Student: The target is a DUF4468 domain-containing protein from Acinetobacter: MNKQYILLISLLLAPTVNANLPRTKPLFAQMKNNQLCIFIQDDKASLGYENRAYVYTTNLDELSSRSDDYEKIYYNIEIPKGFKNCISIPLDHIERNKPHDIFIELDKTYSFRICISDKNQIYRVDQSQKCSNELYEVKEQKAQSLLDRIFAKIKEILARLFG

The starting design is a 70-residue minibinder: MKLSVETIADMKRVIALARYYGGVSVEVIPAEDESGYYATIKTEKAGDLEFYLPTEEARDRFVALARERL

Predicted starting complex, target first:
């Protein structure tokens, strides 16, 4: 039996009462040529089962049909890691003003939850799983990573001084 | 301990993964000492996906979604 499949099953079968599904890693997007173009920011990512990238969306409206959702398996592709190398999803798969989960299944699962407005702008979804008024913005990962590294260094220095 | 699946989002995610790995059958049985239900989706590529539906509402919702989407 392939050890890779055992690990995936074990994560889904983790023996915890009332435990939620494992958290996914962050997925990012931009609007490009009137399509939702998605990518990840993970240097260690690799393709999944049989060198696949499985891209799918789910409309979180309870009445939505599966036939509207996007679903595609990509084989042996370069992993989408930025604005120039992203995977495009036609917007006719994304019902406007309804929350959607967007996934890329690689060696790990990457996702985020969004709404797309009538003006084709990307909005964040709130904790009640409703479309919010907060516009989604992708910031340069280098700038965010630099700030994160600075704060991590400060925490390290403080821990050594006080603790 | 089993993963608990209660929201529409988690149900749709589990069903999408089951489809991806070749889900072939779904079984839902009542838990003996609890108010919830144990669900099993047998898949061709990833073995059995097992999880817990904590309420009758969750069971009914999951069964309806699975019938539509699997």

Where do they meet?

Tutor: Every structure and outcome here is a computational prediction, and none comes from an assay. The binder's first helix lies across the target's strands, meeting target Tyr54, Tyr56 and Phe103. Flanking loops offer target Leu21 and a largely polar stretch from target Asp61 to Asp69, which the binder's second helix also reaches. Each trial makes replacements in the best binder so far, the parent sequence.

Student: The first trial changes Tyr20 to Phe and Thr40 to Ile. Tyr20, in the first helix, rests against target Arg52, Tyr54 and Ile73, while Thr40, in the second strand, has no lasting contact. Is the variant predicted to bind more tightly than the parent sequence?

Tutor: No, less tightly, so the starting design stays. The variant cannot be placed reliably on the target. Phe keeps the ring but lacks the hydroxyl, which may matter at this partly polar patch, though Ile40 could also be responsible.

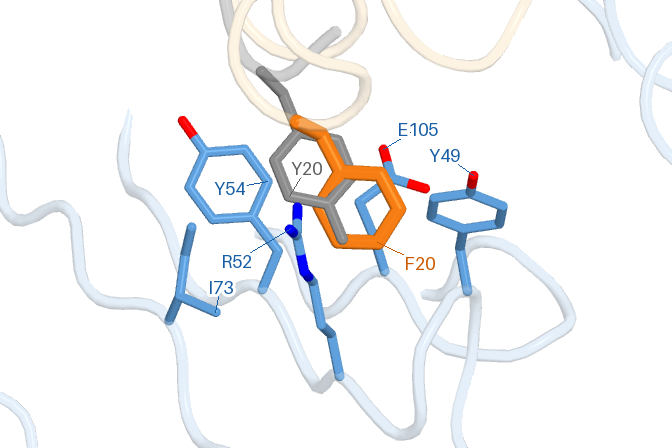
Tyr20 to Phe, with the old side chain gray, the new one orange, and target Tyr49, Arg52, Tyr54, Ile73 and Glu105 blue. Each close-up shows one of several predicted models, with close polar atoms joined by dashes; the text follows the consensus of the predictions, so the two can differ.

Student: Next come Val5 to Leu in the first helix and Tyr52 to Phe in the third strand. Neither old residue steadily touches the target. Has predicted binding improved?

Tutor: Yes, it has improved, and both enter the parent sequence. Neither new residue makes a steady contact, so the interface does not explain the gain. Leucine generally suits a helix better than valine, which may contribute.

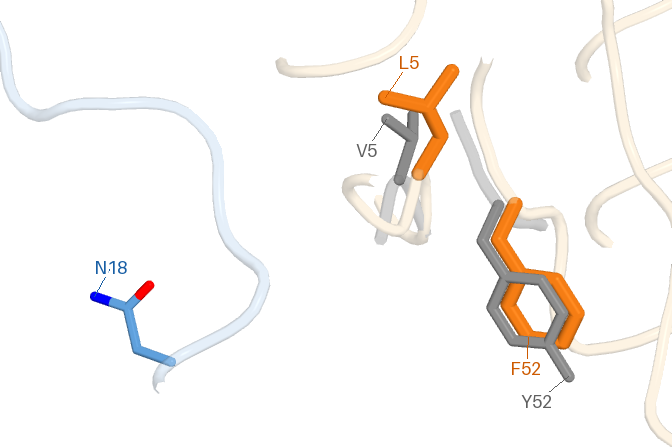
Val5 to Leu and Tyr52 to Phe, with target Asn18.

Student: Now Lys2 to Leu, Arg19 to Tyr and Tyr20 to Leu. Lys2 is a loop residue without a partner. Arg19 forms a salt bridge with target Glu71, near the like charge of target Arg66, and Tyr20 occupies the patch around target Tyr54. Predicted gain, loss or no change?

Tutor: A large loss, with no dependable binding arrangement. Removing a salt bridge and an aromatic contact together probably loosens this end of the helix.

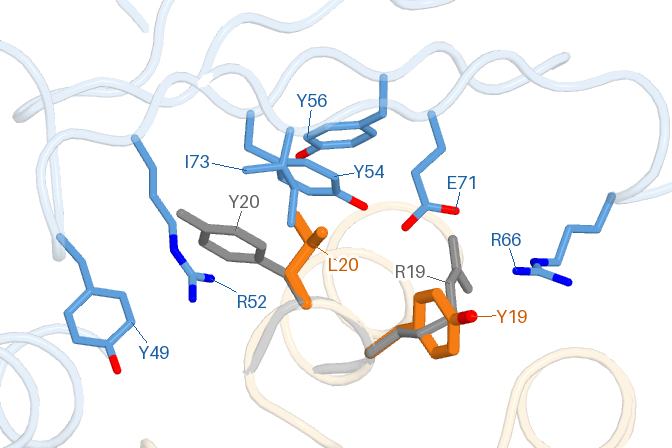
Tyr20 to Leu and Arg19 to Tyr, overlaid on the parent's pose, with target Arg52, Tyr54, Arg66, Glu71 and Ile73.

Student: Take Ala9 to Met and Lys12 to Ile, in the first helix. Ala9 touches target Leu60. Lys12 lies against target Thr58 and hydrogen-bonds to target Ser64 and the backbone of target Asn59 and Asp61. Is the prediction favourable or unfavourable?

Tutor: Strongly unfavourable, and the binder's position becomes uncertain. An isoleucine side chain cannot supply lysine's hydrogen bonds, and methionine may crowd a space that fits alanine. Either could account for the loss.

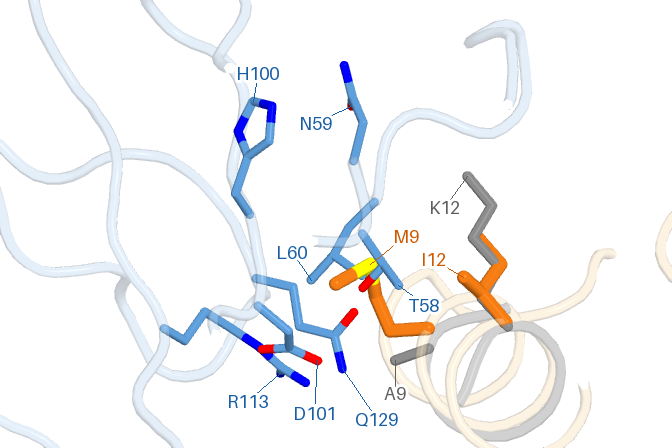
Lys12 to Ile and Ala9 to Met, overlaid on the parent's pose, with target Thr58, Asn59 and Leu60.

Student: In the same helix, Asp10 to Phe comes with Ala16 to Pro. Asp10 sits against target Leu21, and Ala16 against target Tyr56. Is this variant expected to bind more tightly?

Tutor: Yes, more tightly, and it becomes the parent sequence. Phe10 meets target Val17 and Leu21, while Pro16 stays on target Tyr56. The binder shifts, bringing its Leu5 onto target Leu60 and Gln129 and letting its Arg13 backbone hydrogen-bond to target Tyr56. Binder Leu3 leaves target Ala19 and Leu21, and binder Ser4 loses a backbone hydrogen bond. A nonpolar ring plausibly suits target Leu21 better than a carboxylate does, although this trial cannot separate the replacements.

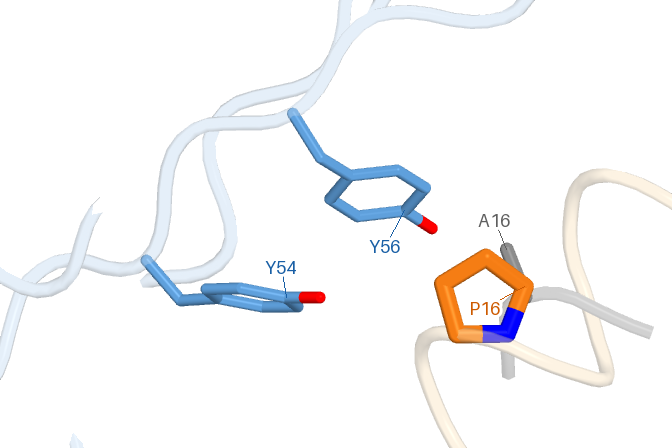
Ala16 to Pro, with target Tyr54 and Tyr56.

Student: What about Leu49 to Asn, in the third strand? Leu49 only grazes target Asn20 and Leu21. Compared with the parent sequence, has modelled binding improved?

Tutor: No, it has declined. The binder moves, its Asn49 meets target Ile9, and its Arg69 gains a salt bridge with target Asp69. Those additions do not compensate, perhaps because a small polar side chain is a poor neighbour for target Leu21.

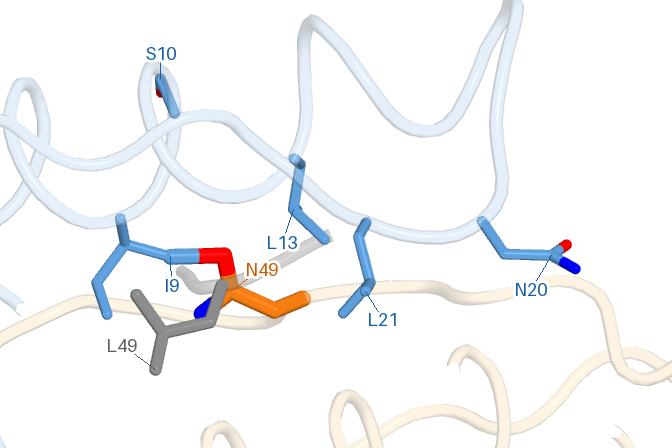
Leu49 to Asn, with target Ile9, Asn20 and Leu21.

Student: Another trial pairs Arg19 to Tyr with Tyr20 to Pro. Arg19 bridges to target Glu71. Tyr20 now contacts target Tyr49, Arg52, Tyr54, Ile73 and Glu105, with a backbone hydrogen bond to target Tyr49. Computed gain, loss or no change?

Tutor: A large loss, and no reliable placement emerges. The charge and the ring are again removed together. Proline also lacks a backbone hydrogen to donate and may distort the helix here.

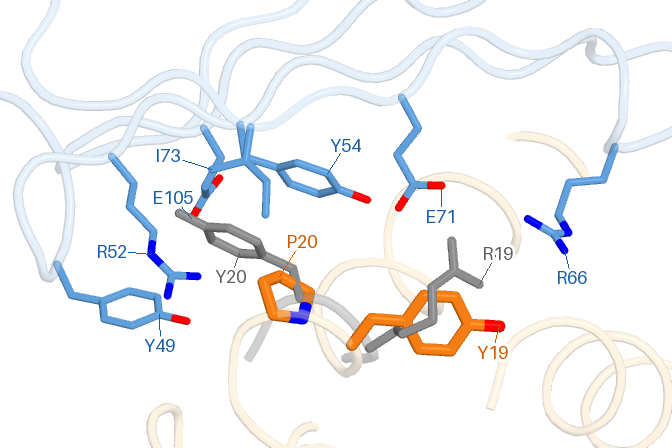
Tyr20 to Pro and Arg19 to Tyr, overlaid on the parent's pose, with target Tyr49, Tyr54, Glu71 and Glu105.

Student: Consider Leu49 to Met and Phe51 to Leu, both in the third strand. Leu49 brushes target Asn20 and Leu21, and Phe51 brushes target Asn18. Are they favourable or unfavourable for predicted binding?

Tutor: Neither; they look neutral and are not kept. Neither new residue holds a contact, and the old contacts are probably too light to be missed.

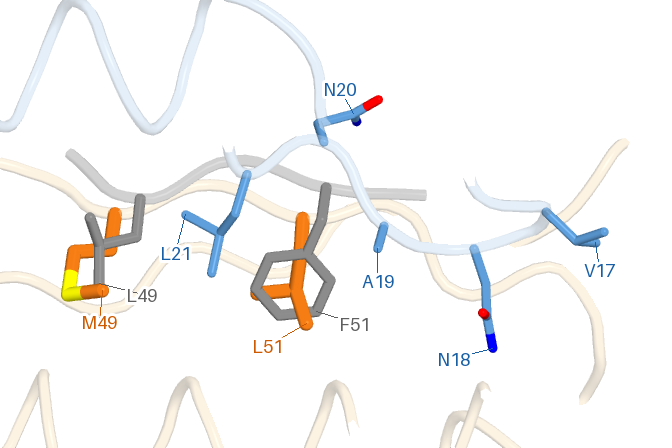
Phe51 to Leu and Leu49 to Met, with target Asn18, Asn20 and Leu21.

Student: Next are Tyr20 to Glu and Phe52 to Leu. Tyr20 covers the patch including target Tyr54 and Glu105, while Phe52 just reaches target Thr16. Is binding predicted to be tighter?

Tutor: No, much weaker, with no trustworthy arrangement of the complex. Glutamate removes the ring and would bring a negative charge near target Glu105. Leu52 may contribute, but every variant lacking Tyr20 so far fares worse, which points toward that tyrosine.

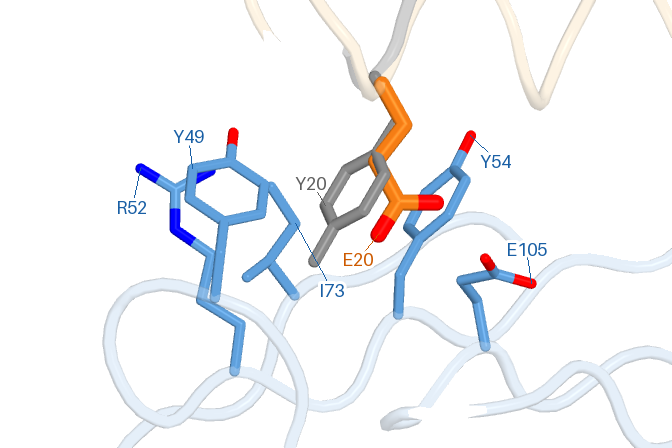
Tyr20 to Glu, overlaid on the parent's pose, with target Tyr49, Arg52, Tyr54, Ile73 and Glu105.

Student: Then there is Leu49 to Tyr alone, again replacing a faint contact with target Asn20 and Leu21. Has computed binding improved?

Tutor: Yes, it has improved, and the parent sequence takes this replacement. Binder Tyr49 settles against target Leu21. The larger ring seems to reach a nonpolar surface that leucine only skims and that neither methionine nor asparagine engages.

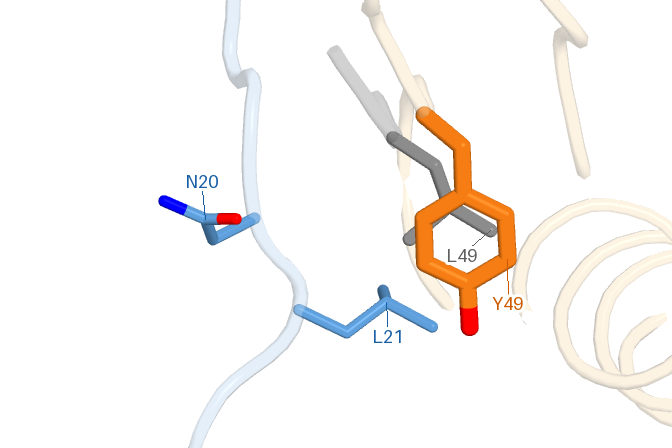
Leu49 to Tyr, with target Asn20 and Leu21.

Student: Ser35 to Asp changes a loop residue with no regular target contact. Predicted gain, loss or no change?

Tutor: No change, so Ser35 stays. Asp35 finds no partner either, and its charge is presumably too distant to matter.

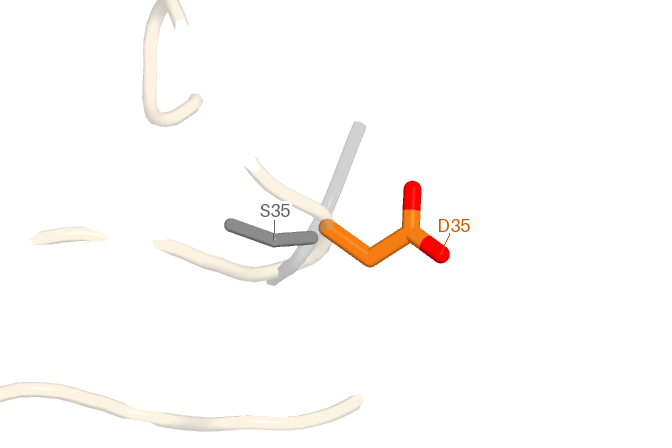
Ser35 to Asp, with no target residue close enough to draw.

Student: Glu34 to Gln alters its neighbour, also clear of the target. Is the prediction favourable or unfavourable?

Tutor: Neither; it looks neutral, and Glu34 stays. Gln34 remains off the interface. Binder Arg69 comes near the like charge of target Arg66, with no evident cost.

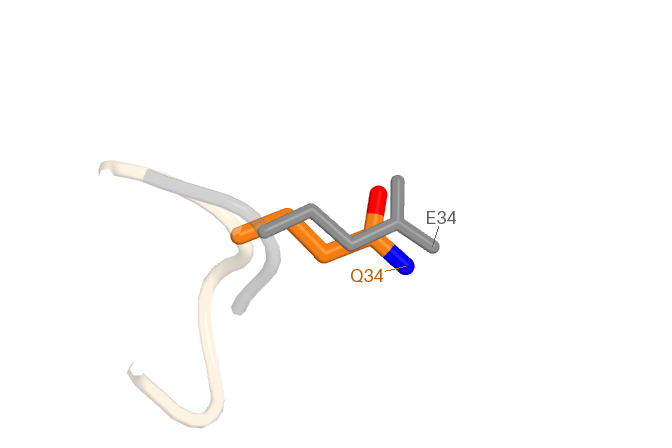
Glu34 to Gln, with no target residue near enough to show.

Student: Ala58 to Glu is in the second helix, where Ala58 has no steady target partner. Is this variant expected to bind more tightly?

Tutor: No, just as tightly, and the parent sequence stands. Glu58 also stays out of contact, which probably explains the tolerance.

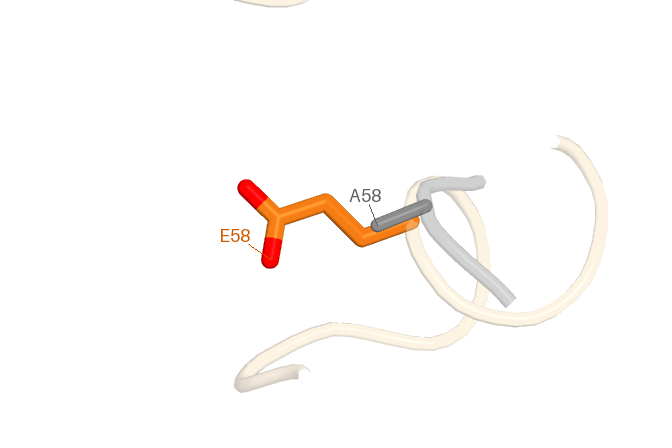
Ala58 to Glu, with no target residue within drawing range.

Student: In that helix, Glu68 to Arg reverses a charge that lightly touches target Ser65 and Arg66. Has predicted binding improved?

Tutor: No, it is on a par, so Glu68 remains. Arg68 makes no lasting contact, suggesting that any attraction between the glutamate and target Arg66 contributes little.

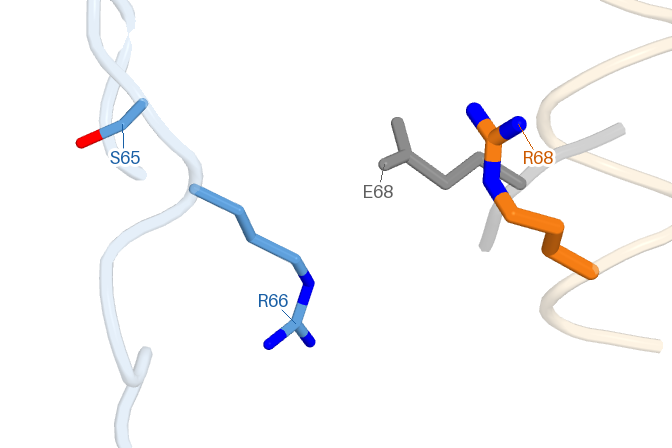
Glu68 to Arg, with target Ser65 and Arg66.

Student: The first helix now takes Glu6 to Pro, Phe10 to Val and Arg13 to Ile. Glu6 forms a salt bridge with target Arg113 and a hydrogen bond with target Gln129. Phe10 and Arg13 both lean on target Leu21. Arg13 also meets target Phe103 and hydrogen-bonds to the target's Pro22 backbone and, through its own backbone, to target Tyr56. Modelled gain, loss or no change?

Tutor: Loss. The binder shifts, Pro6 only grazes target Gln129, and binder Val10 and Tyr49 are both off target Leu21. Ile13 keeps the packing and the bond to target Tyr56, and adds target Asp101, but loses the bond to target Pro22. Thinner cover of target Leu21 and the missing polar links probably share the cost.

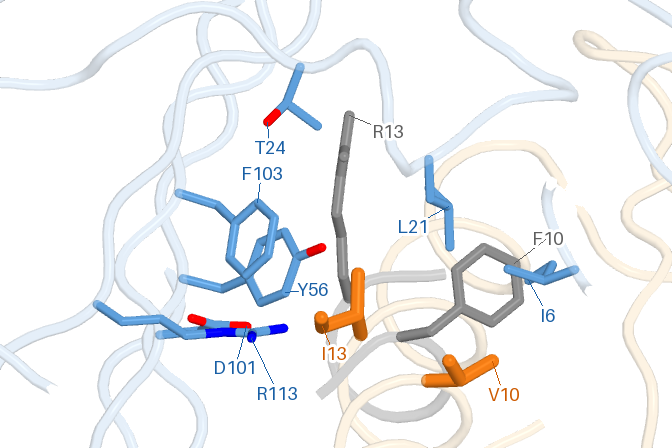
Arg13 to Ile and Phe10 to Val, with target Leu21, Tyr56, Asp101 and Phe103.

Student: How about Ala9 to Arg and Tyr21 to Leu, in the same helix? Ala9 touches target Leu60. Tyr21 lies against target Tyr49 and Glu105, hydrogen-bonding to the latter. Favourable or unfavourable for expected binding?

Tutor: Strongly unfavourable, leaving no convincing fit to the target. Arginine may be too bulky beside target Leu60, while leucine gives up both the ring and the hydrogen bond of Tyr21. Their effects cannot be separated.

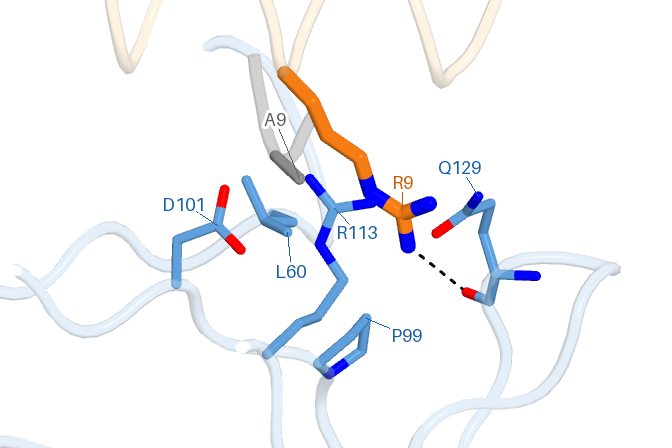
Ala9 to Arg, overlaid on the parent's pose, with target Leu60, Asp101, Arg113 and Gln129.

Student: The second helix takes Ala58 to Glu, Arg61 to Phe and Ala64 to Arg. Of the old residues, only Arg61 reaches the target, skimming its Glu62. Is the variant predicted to bind more tightly?

Tutor: Yes, more tightly, and all three join the parent sequence. Phe61 lies against target Glu62, while Glu58 and Arg64 have no steady partners. Binder Ile8 gains contact with target Leu60, and binder Arg69 hydrogen-bonds to the target's Ser64 backbone. The ring may seat the helix against this loop by resting on the glutamate's carbon chain. Glu58 is neutral alone, which points toward Phe61, Arg64 or the combination.

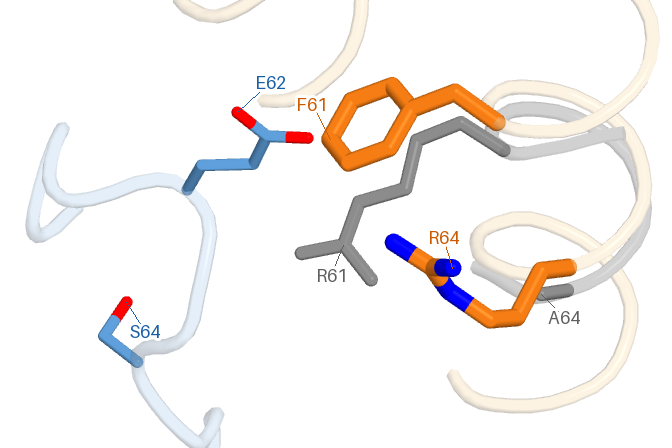
Arg61 to Phe and Ala64 to Arg, with target Glu62 and Ser64.

Student: Now Leu5 to Gln, Ala9 to Val and Arg13 to Phe. Leu5 contacts target Leu60, Arg113 and Gln129, and Ala9 shares target Leu60. Arg13 meets target Leu21 and Phe103 and bonds to the target's Pro22 backbone. Predicted gain, loss or no change?

Tutor: A large loss. The binder shifts, with Gln5 hydrogen-bonding to the target's Leu60 backbone, Val9 touching target Leu60 and Gln129, and Phe13 meeting target Pro22, Thr24, Phe103 and Thr109. However, binder Ile8 leaves target Leu60, binder Val14 leaves target Leu21, and binder Lys12 loses its bond to target Ser64. The new contacts appear to come at the expense of the helix's overall fit.

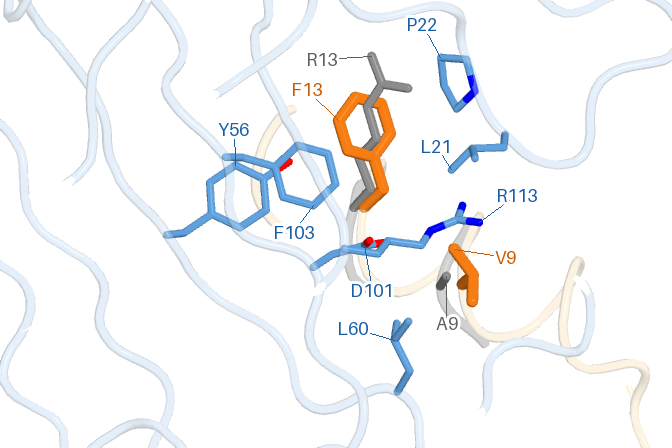
Arg13 to Phe and Ala9 to Val, with the parent overlaid on the new pose beside target Leu21, Pro22, Leu60 and Phe103.

Student: Take Pro16 to Ala with Arg69 to His. Pro16 rests on target Tyr56. Arg69, in the second helix, touches target Arg66, bridges to target Asp69 and bonds to the target's Ser64 backbone. Has computed binding improved?

Tutor: No, it is on a par, and the parent sequence stays. Ala16 still meets target Tyr56, while His69 keeps only target Arg66. Binder Glu50 gains a backbone hydrogen bond to target Asn20, and binder Tyr21 loses its packing against target Glu105. Unless the effects cancel, neither the proline nor Arg69's polar links seem essential.

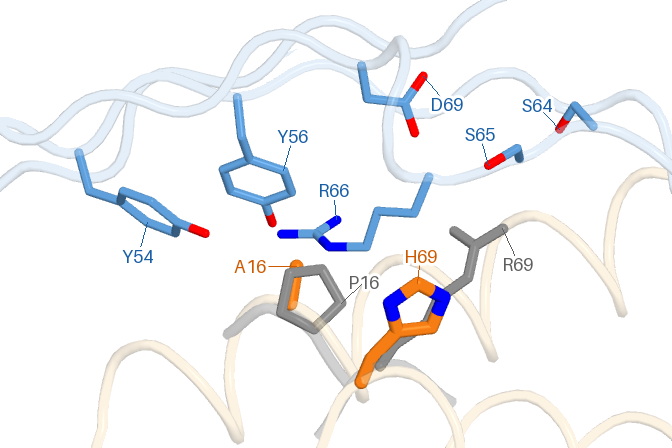
Arg69 to His and Pro16 to Ala, with target Tyr56, Ser64, Arg66 and Asp69.

Student: Which design is best overall?

Tutor: The predictions favour this sequence: MKLSLETIAFMKRVIPLARYYGGVSVEVIPAEDESGYYATIKTEKAGDYEFFLPTEEERDFFVRLARERL

It carries Val5 to Leu, Asp10 to Phe, Ala16 to Pro, Leu49 to Tyr, Tyr52 to Phe, Ala58 to Glu, Arg61 to Phe and Ala64 to Arg. Its predicted binding is far better than the starting design's, and its interface is modelled with confidence.

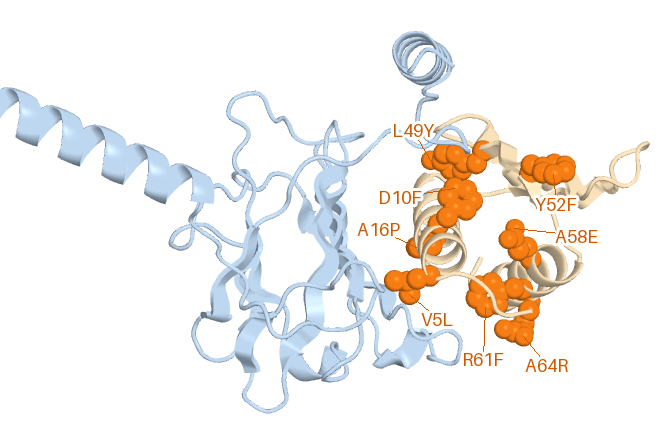
The whole final complex, with the target pale blue, the binder pale orange and the side chains that differ from the start as orange spheres.

Student: So what does this target want from a binder?

Tutor: The predictions favour a first helix that carries most of the interface. It offers nonpolar Leu5, Ile8 and a small Ala9 to target Leu60, and Phe10 and Val14 to target Leu21, helped by the binder's aromatic Tyr49. Binder Lys12 and Arg13 donate hydrogen bonds to the target's backbone, binder Arg19 pairs with target Glu71, and binder Tyr20 and Tyr21 cover the partly polar patch around target Tyr49. Either alanine or proline appears to fit binder position 16, and a ring at binder position 61 may help beside target Glu62.

They disfavour asparagine at binder position 49, and variants that replace Tyr20, enlarge Ala9, or give up Lys12, Arg13, Arg19 or Tyr21. Apart from the asparagine, those warnings come from combined replacements, so individual blame is uncertain. Changing the charge at binder positions 34, 35, 58 or 68 alone makes little predicted difference.